User: I have a 67-residue minibinder against a putative Se/S carrier protein-like domain-containing protein from Clostridia. How does the starting design sit on it?

Target, possibly one domain of the protein: MTYYIIVFKNTYDAMSAEKKLNELKYNFKIMPTPTSITMSCGICVRIDSEDEIKSILNQEILEYKNIYLRENGEYILINE

Starting design: GGDDDDDDEEEDEELIERLVRILLRMFISYLKDNEDDDDDYTYEEIKEIIEKNIKDFKEELRRRRNR

Folding the sequences together gives this model.
Amino acid sequence: MTYYIIVFKNTYDAMSAEKKLNELKYNFKIMPTPTSITMSCGICVRIDSEDEIKSILNQEILEYKNIYLRENGEYILINE
Amino acid sequence: GGDDDDDDEEEDEELIERLVRILLRMFISYLKDNEDDDDDYTYEEIKEIIEKNIKDFKEELRRRRNR
Repeated sequence: MTYYIIVFKNTYDAMSAEKKLNELKYNFKIMPTPTSITMSCGICVRIDSEDEIKSILNQEILEYKNIYLRENGEYILINE
Repeated sequence: GGDDDDDDEEEDEELIERLVRILLRMFISYLKDNEDDDDDYTYEEIKEIIEKNIKDFKEELRRRRNR
């Protein structure tokens, strides 16, 4: 099963993202940030749709730290 | 002393309440959907995550006011 997570540097940014994604009607879930990902807020946004992730990146609507792809039991950094 | 120092605390309380609602929704999602073989989190682990996030956010807000 593959999906994407957006991680944040602080809680304020995570909450702002949650609000904006709700307003824009994206399909997402809040989940705990994986412990292997350090220096980040303890909650992150999970998005299963590649199209929605591309839309979020192209519109530059969120302040975030990194985006990872969950694949084969690993988190793979995909933004830069 | 301004006349509305309470406004800062009231705003912080609303933000904390919103965070609590987000965390509660996350917690309920994990309780309802517990057949996932990828679910690494127990009830106690989720509880600790919730408590830490609230504590950290309160400290984050305090730092903003002390600046």

Reply: The structures are computed, and so is every verdict on whether binding rises, falls or holds; nothing is measured.

On the binder's first helix, Arg18, Leu19 and Ile22 gather around target Met15, Arg25 forms a salt bridge with target Glu18, and Met26 lies against target Ile30, Met31 and Pro32. Binder Tyr30, Tyr41 in the loop and Ile49 on the second helix also meet that proline. Further along the second helix, Asn53 touches target Gly42, Phe57 covers target Thr11, Tyr12 and Met15, Glu60 hydrogen-bonds to the backbone of target Thr11 and Tyr12, and Arg64 rests on that tyrosine.

User: Suppose someone swaps in L24M/E45Y. Is that an upgrade for binding?

Reply: No, it is predicted to be more of a wash. Binder position 24 has no lasting target contact either way. The new Tyr45 reaches target Thr35 and hydrogen-bonds to the backbone of target Thr33, but binder Ile49, Asn53 and Glu60 lose contacts, so gains and losses may cancel. The starting design remains the incumbent, the best so far, on which the next mutant is built.

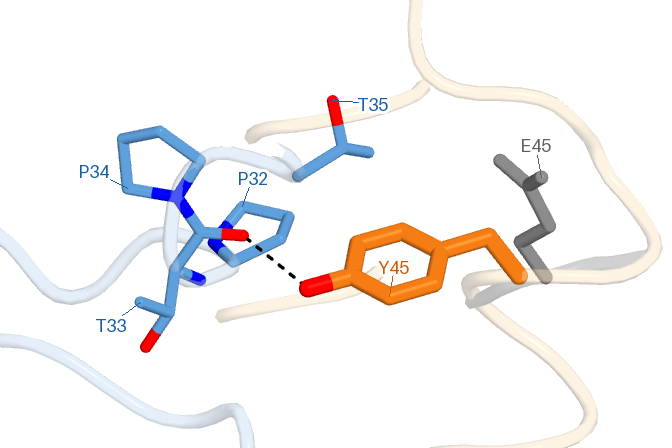
E45Y beside target Pro32 through Thr35, with the old binder laid onto the new pose, the old side chain gray, the new one orange and target residues blue. These views use one predicted model apiece and draw its polar contacts as dashes; the description keeps to bonds found in a majority of the models.

User: True or false: relative to the incumbent, L24M/N53S favors binding.

Reply: False; predicted binding is unaffected. Binder Met24 again makes no stable contact. Where Asn53 sits against target Gly42, the shorter serine only grazes target Thr11 and Ile43. Binder Arg18 gains a salt bridge with target Glu18, which may compensate.

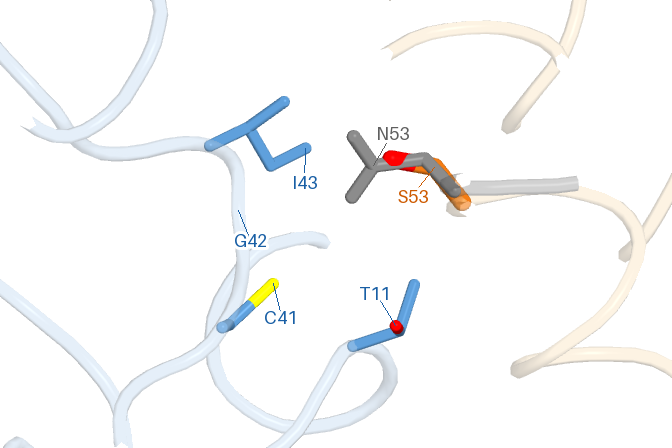
N53S among target Thr11, Cys41, Gly42 and Ile43.

User: Does R18L/F57E improve complementarity at the interface?

Reply: No, predicted binding worsens greatly. Binder Arg18 and Phe57 both touch target Met15 in the incumbent, but the mutant has no reliable pose to compare. Putting a charge where a ring covers the target is plausibly costly, though R18L may contribute.

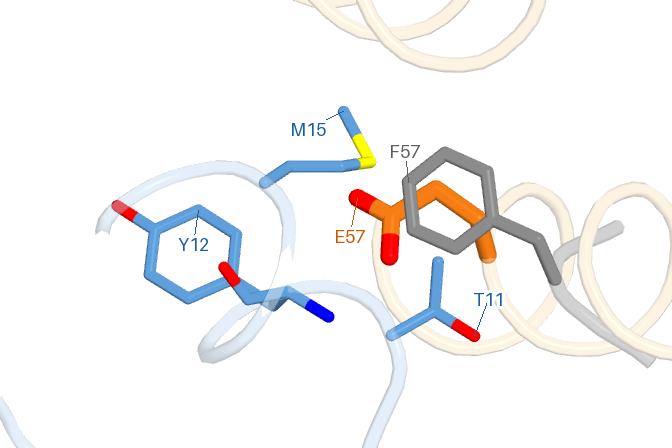
F57E with target Thr11, Tyr12 and Met15.

User: Is E14R/E35F a gain-of-affinity change?

Reply: Yes, predicted affinity improves, and both mutations carry forward into a new incumbent. Binder position 14 has no lasting contact before or after. In the loop, Phe35 replaces an unengaged glutamate and settles on target Met31 and Pro32, while binder Tyr30 leaves that proline. An aromatic ring suits this nonpolar patch, although neither mutation is tested alone.

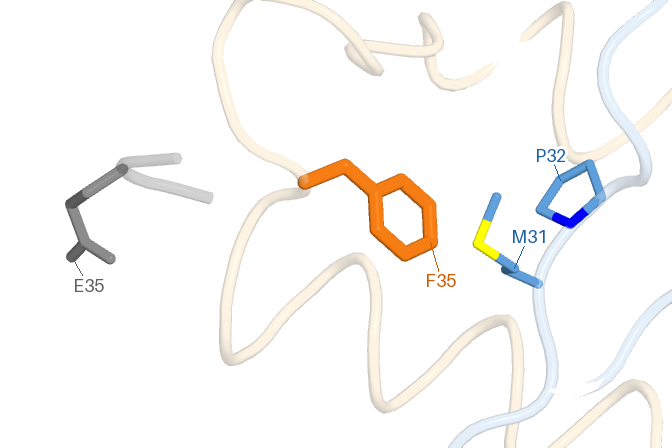
E35F beside target Met31 and Pro32, with the old binder laid onto the new pose.

User: Is the L23F/F57K mutant a stronger binder than the incumbent?

Reply: No, it is predicted to be far weaker, with no dependable pose. In the incumbent, Leu23 just brushes target Ile43, and Phe57 covers target Thr11, Tyr12 and Met15. Either charge at 57 now accompanies a large loss, suggesting a need for nonpolar packing, though extra bulk at 23 could also hurt.

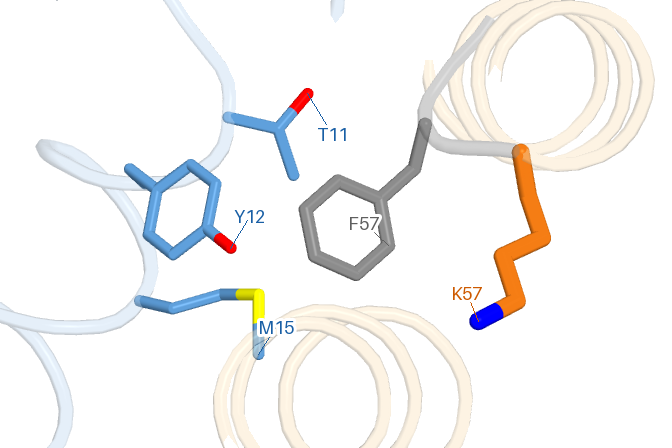
F57K near target Thr11, Tyr12 and Met15, with the mutant laid onto the earlier design's pose.

User: Tell me whether E60I/L61K leaves binding better or worse.

Reply: Worse, by prediction. Binder Glu60 touches target Asn10 and hydrogen-bonds to the backbone of target Thr11 and Tyr12. A carboxylate suits the exposed backbone NH groups at the start of a helix, whereas isoleucine merely leans on Tyr12. That may explain the loss, although binder position 61, off the target before and after, could affect the fold.

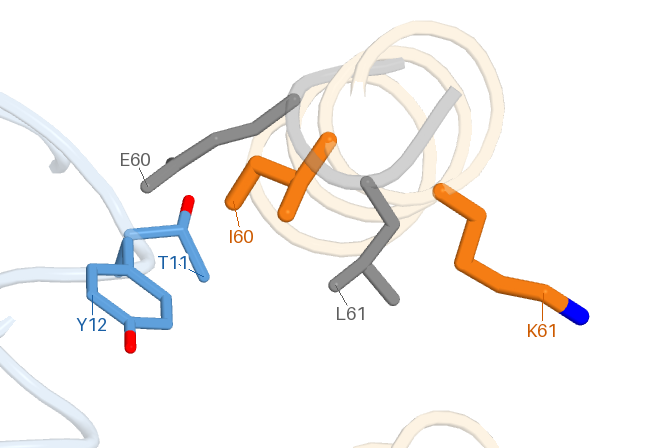
E60I/L61K near target Thr11 and Tyr12, with the old binder laid onto the new pose.

User: Would swapping in L19I/R64I be an upgrade?

Reply: No, a predicted downgrade. Binder Ile19 keeps leucine's contacts with target Thr11 and Met15, but Ile64 gives up arginine's contact with target Tyr12. The shorter reach may be responsible, or these beta-branched residues may suit the binder's helices less well.

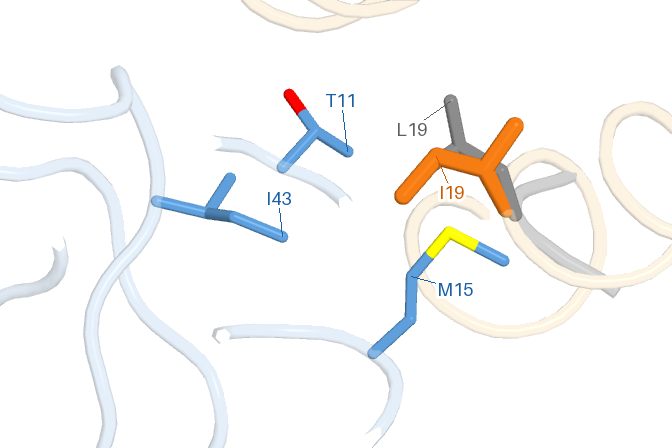
L19I with target Thr11, Met15 and Ile43.

User: True or false: L23M/E60R favors binding.

Reply: False; it is expected to disfavor binding strongly. Binder Met23 engages target Ile43 more fully than leucine does, but Arg60 keeps none of glutamate's contacts, and binder Arg64 leaves target Tyr12. Arginine's side chain cannot accept those backbone hydrogen bonds, which probably outweighs the added packing.

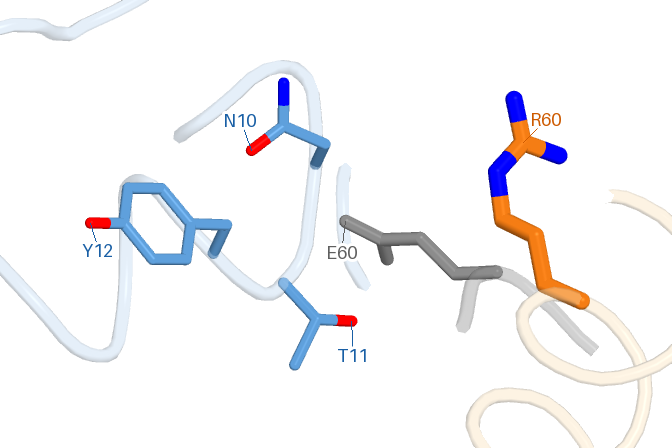
E60R with target Asn10, Thr11 and Tyr12.

User: Does M26Q/F57H improve the fit to the target?

Reply: No, modelled binding worsens sharply, and no trustworthy pose emerges. In the incumbent, Met26 lies along target Ile30, Met31 and Pro32, and Phe57 on the helix bearing target Met15. Both replacements are more polar and may weaken this packing, but their effects cannot be separated.

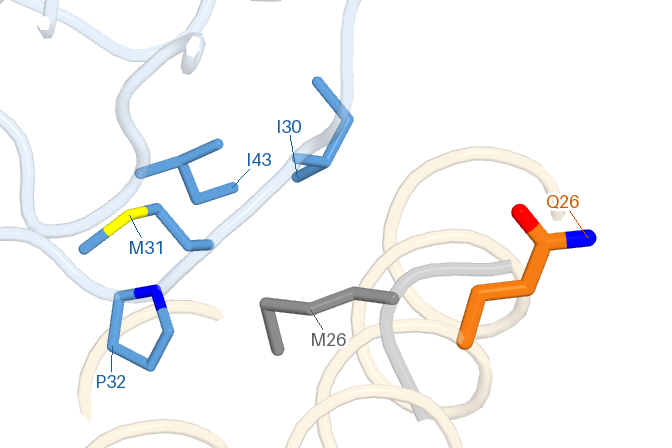
M26Q with target Ile30, Met31, Pro32 and Ile43.

User: Does S29D/D39L bring a gain in affinity?

Reply: Yes, computed affinity improves, and both mutations join the incumbent. Binder Asp29, like the serine before it, only skims target Lys29. Binder Leu39 trades aspartate's salt bridge with target Arg70 for light contact with target Tyr3, Met31, Arg70 and Tyr75. Charge attraction at 29 or nonpolar cover at 39 could help, but such faint contacts do not clearly explain the gain.

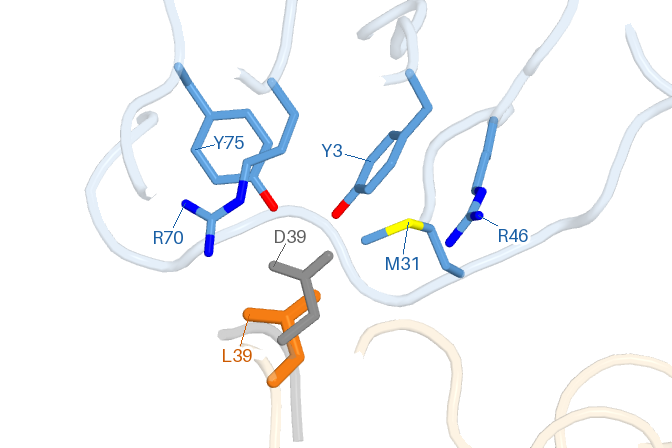
D39L among target Tyr3, Met31, Arg46, Arg70 and Tyr75.

User: Is E11Y/N53S a stronger binder than this incumbent?

Reply: No, far weaker in the predictions. Binder position 11 has no stable contact either way, and Ser53 again leaves target Gly42. The binder's loop gains some contacts but loses hydrogen bonds from Phe35 to target Arg46 and from Asp36 to target Tyr3. Since N53S is tolerated alongside L24M in the starting design, the cause may be E11Y or the changed background.

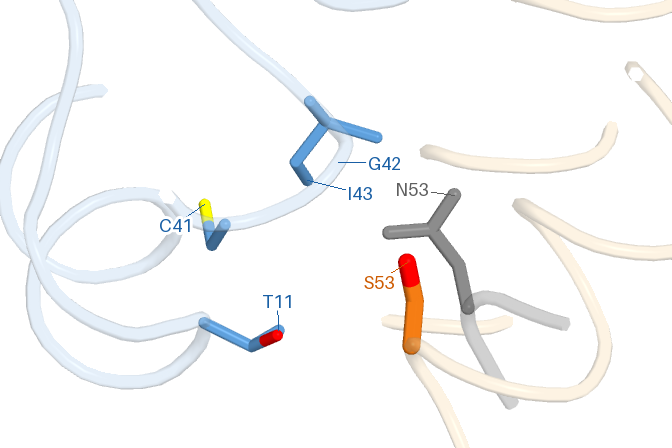
N53S near target Thr11, Cys41, Gly42 and Ile43.

User: Tell me whether binding is better or worse with Y41F/E45Y.

Reply: Much worse, as modelled. Binder Phe41 loses tyrosine's hold on target Pro32, which the new Tyr45 only grazes, and binder Asp38 loses its salt bridge with target Arg70. E45Y appears earlier in a neutral pair, so suspicion falls tentatively on the missing hydroxyl at 41.

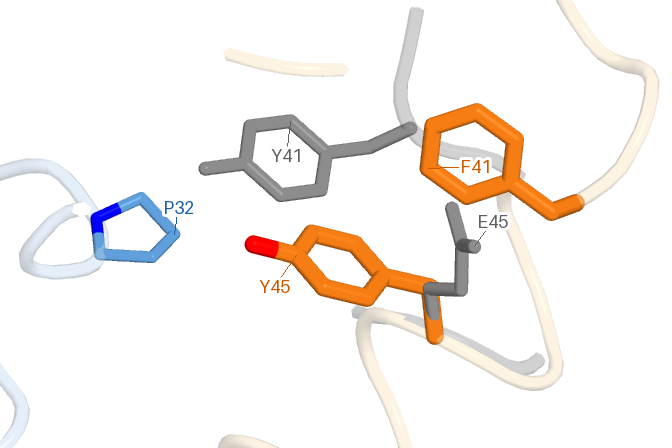
Y41F/E45Y beside target Pro32.

User: Suppose D29E/N53D goes in. Is that an upgrade?

Reply: No, a large predicted downgrade. Binder Glu29 still skims target Lys29, and Asp53 still meets target Gly42, so the direct contacts explain little. Elsewhere, hydrogen bonds from binder Glu60 to target Thr11 and from binder Phe35 to target Arg46 disappear, hinting at an indirect effect.

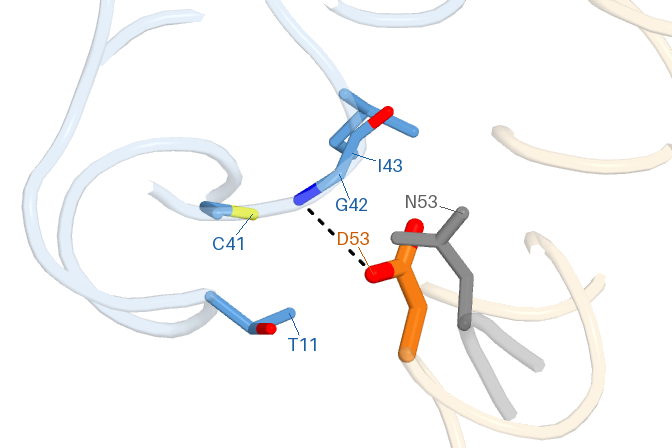
N53D with target Thr11, Cys41, Gly42 and Ile43.

User: True or false: Y41F/F57L favors binding over the incumbent.

Reply: False; predicted binding falls steeply. Binder Phe41 stays on target Pro32, and Leu57 touches target Tyr12 as well as phenylalanine's partners, Thr11 and Met15. However, binder Glu60 loses its bonds to the target backbone, and binder Ile22 leaves target Met15. The larger ring at 57 may help seat those residues.

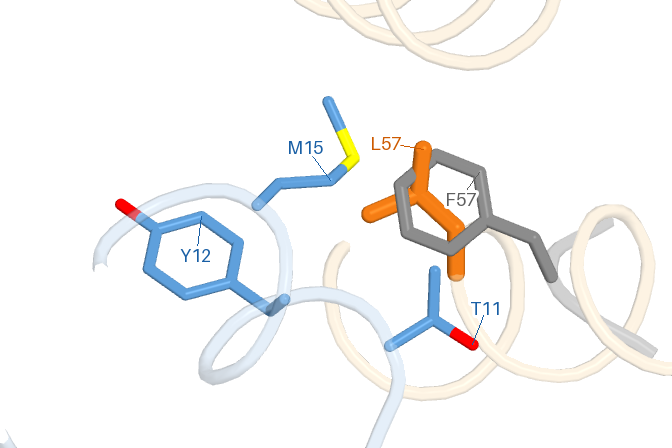
F57L with target Thr11, Tyr12 and Met15.

User: Does Y41F/I49V improve complementarity?

Reply: No, computed binding worsens. Both binder positions keep touching target Pro32, and Phe41 extends along target Thr33, Pro34 and Thr35. Meanwhile binder Phe35 leaves Pro32 and binder Asp36 leaves target Tyr3, so the wider contact at 41 seems to come at the expense of the rest of the loop.

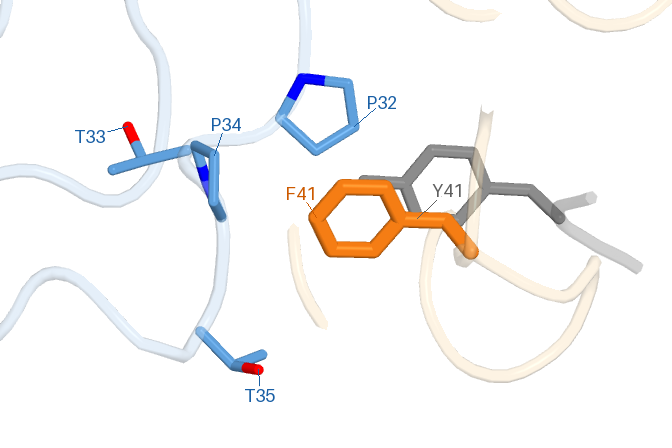
Y41F along target Pro32, Thr33, Pro34 and Thr35.

User: Is E45Y/F57L a gain-of-affinity pair?

Reply: No, it reduces predicted affinity. Binder Tyr45 adds packing against target Pro32 and Thr35 and a hydrogen bond to the backbone of target Thr33. But binder Leu57 retains only target Met15, and Glu60 again loses its backbone bonds. Both F57L mutants share that loss, supporting a seating role for phenylalanine.

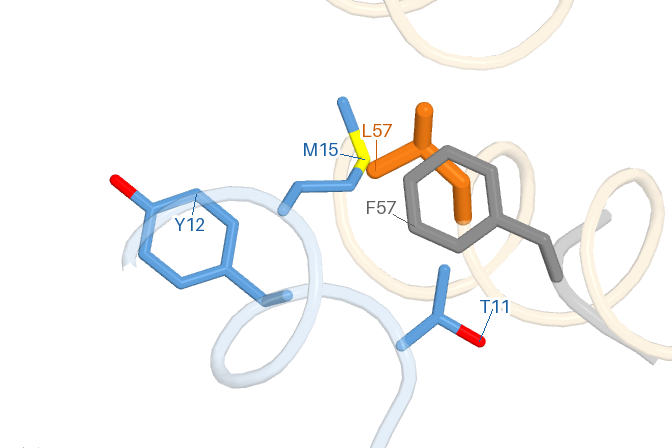
F57L beside target Thr11, Tyr12 and Met15.

User: Does the R18E/N53W mutant bind more strongly than the incumbent?

Reply: No, it is expected to bind far more weakly. Glutamate at binder position 18 still touches target Met15, but turns a salt bridge with target Glu18 into a meeting of like charges, though binder Arg21 and Arg25 now pair with that target residue. Binder Trp53 spreads beyond target Gly42 to Pro32 and Ile43, while binder Glu60 loses its backbone bonds. Repulsion and bulk could both contribute.

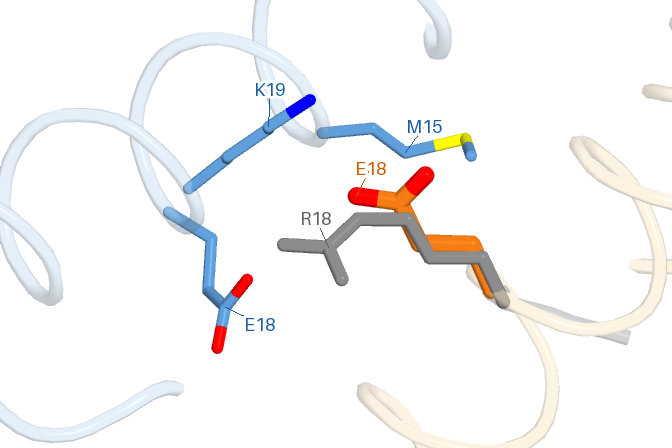
R18E with target Met15, Glu18 and Lys19.

User: Does L23V/Y41M leave binding better or worse?

Reply: Far worse, by prediction. Binder Val23 loses leucine's light touch on target Ile43, and Met41 loses tyrosine's contact with target Pro32. Binder Phe35 also comes away from target Met31, Pro32 and Arg46, suggesting that Tyr41, Leu23 or both help position the loop.

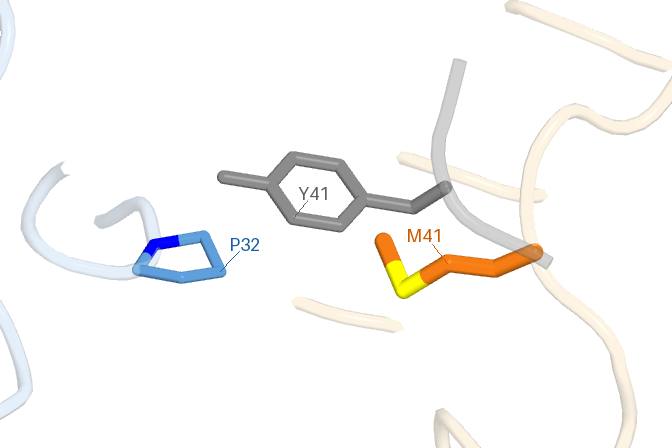
Y41M near target Pro32.

User: Suppose someone swaps in Y41V/E60T. Would that be an upgrade?

Reply: No, a major predicted downgrade, and the pose shifts. Binder Val41 still meets target Pro32, but Thr60 keeps none of glutamate's contacts with target Asn10, Thr11 and Tyr12, probably for lack of reach and charge. Binder Phe35 loses its contacts too, so both ends of the interface appear disturbed.

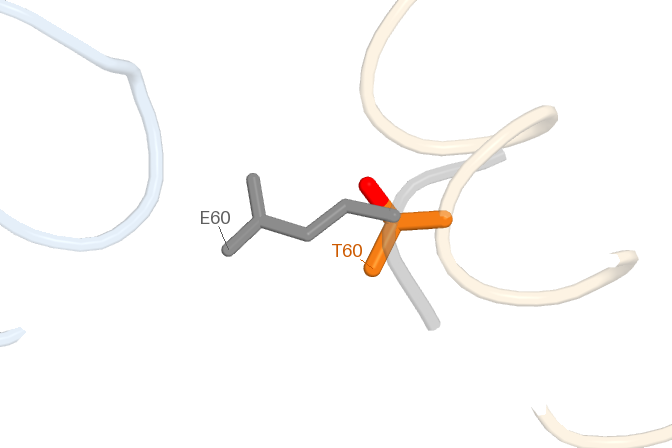
E60T with the old binder laid onto the new pose and no target residue near enough to draw.

User: Which design is best overall?

Reply: The incumbent carrying E14R/S29D/E35F/D39L, which has a confidently modelled interface and is predicted to bind far better than the start.

Final design: GGDDDDDDEEEDERLIERLVRILLRMFIDYLKDNFDDDLDYTYEEIKEIIEKNIKDFKEELRRRRNR

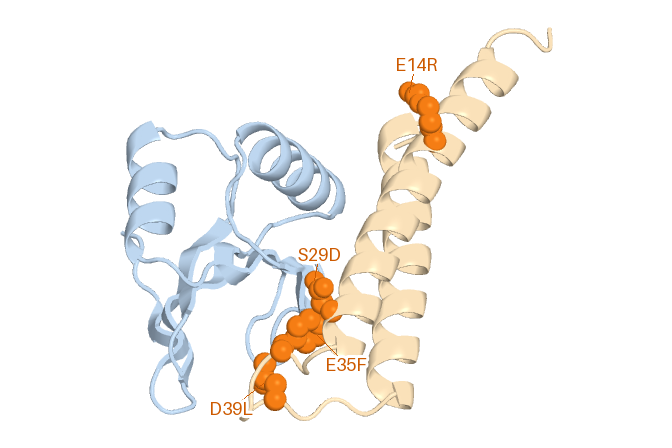
The whole final complex, with the target pale blue, the binder pale orange and side chains that differ from the start as orange spheres.

User: What does this target want from a binder?

Reply: The predictions favor nonpolar cover over two target patches, with polar anchors at their edges. Because the mutations come in pairs, individual roles are inferred.

On the target's Thr11 and Met15 patch, they favor aromatic Phe57 alongside the binder's Leu19 and Ile22. Around it, binder Glu60 accepts hydrogen bonds from the target backbone, Arg18 pairs with target Glu18, and Arg64 reaches target Tyr12.

On the target's Met31 and Pro32 patch, they favor the binder's nonpolar Met26 and Ile49 and aromatic Phe35 and Tyr41. Nearby, binder Asp36 and Asp38 pair with target Arg70, and the binder's Asp29 and Leu39 are favored together despite their light contacts.

The predictions argue against charged, polar or smaller residues at binder position 57, replacing Glu60 or Tyr41, an acid at 18, and an acid or a bulky ring at 53. They also give little reward to a new contact when the binder's loop or Glu60 loses its hold in exchange.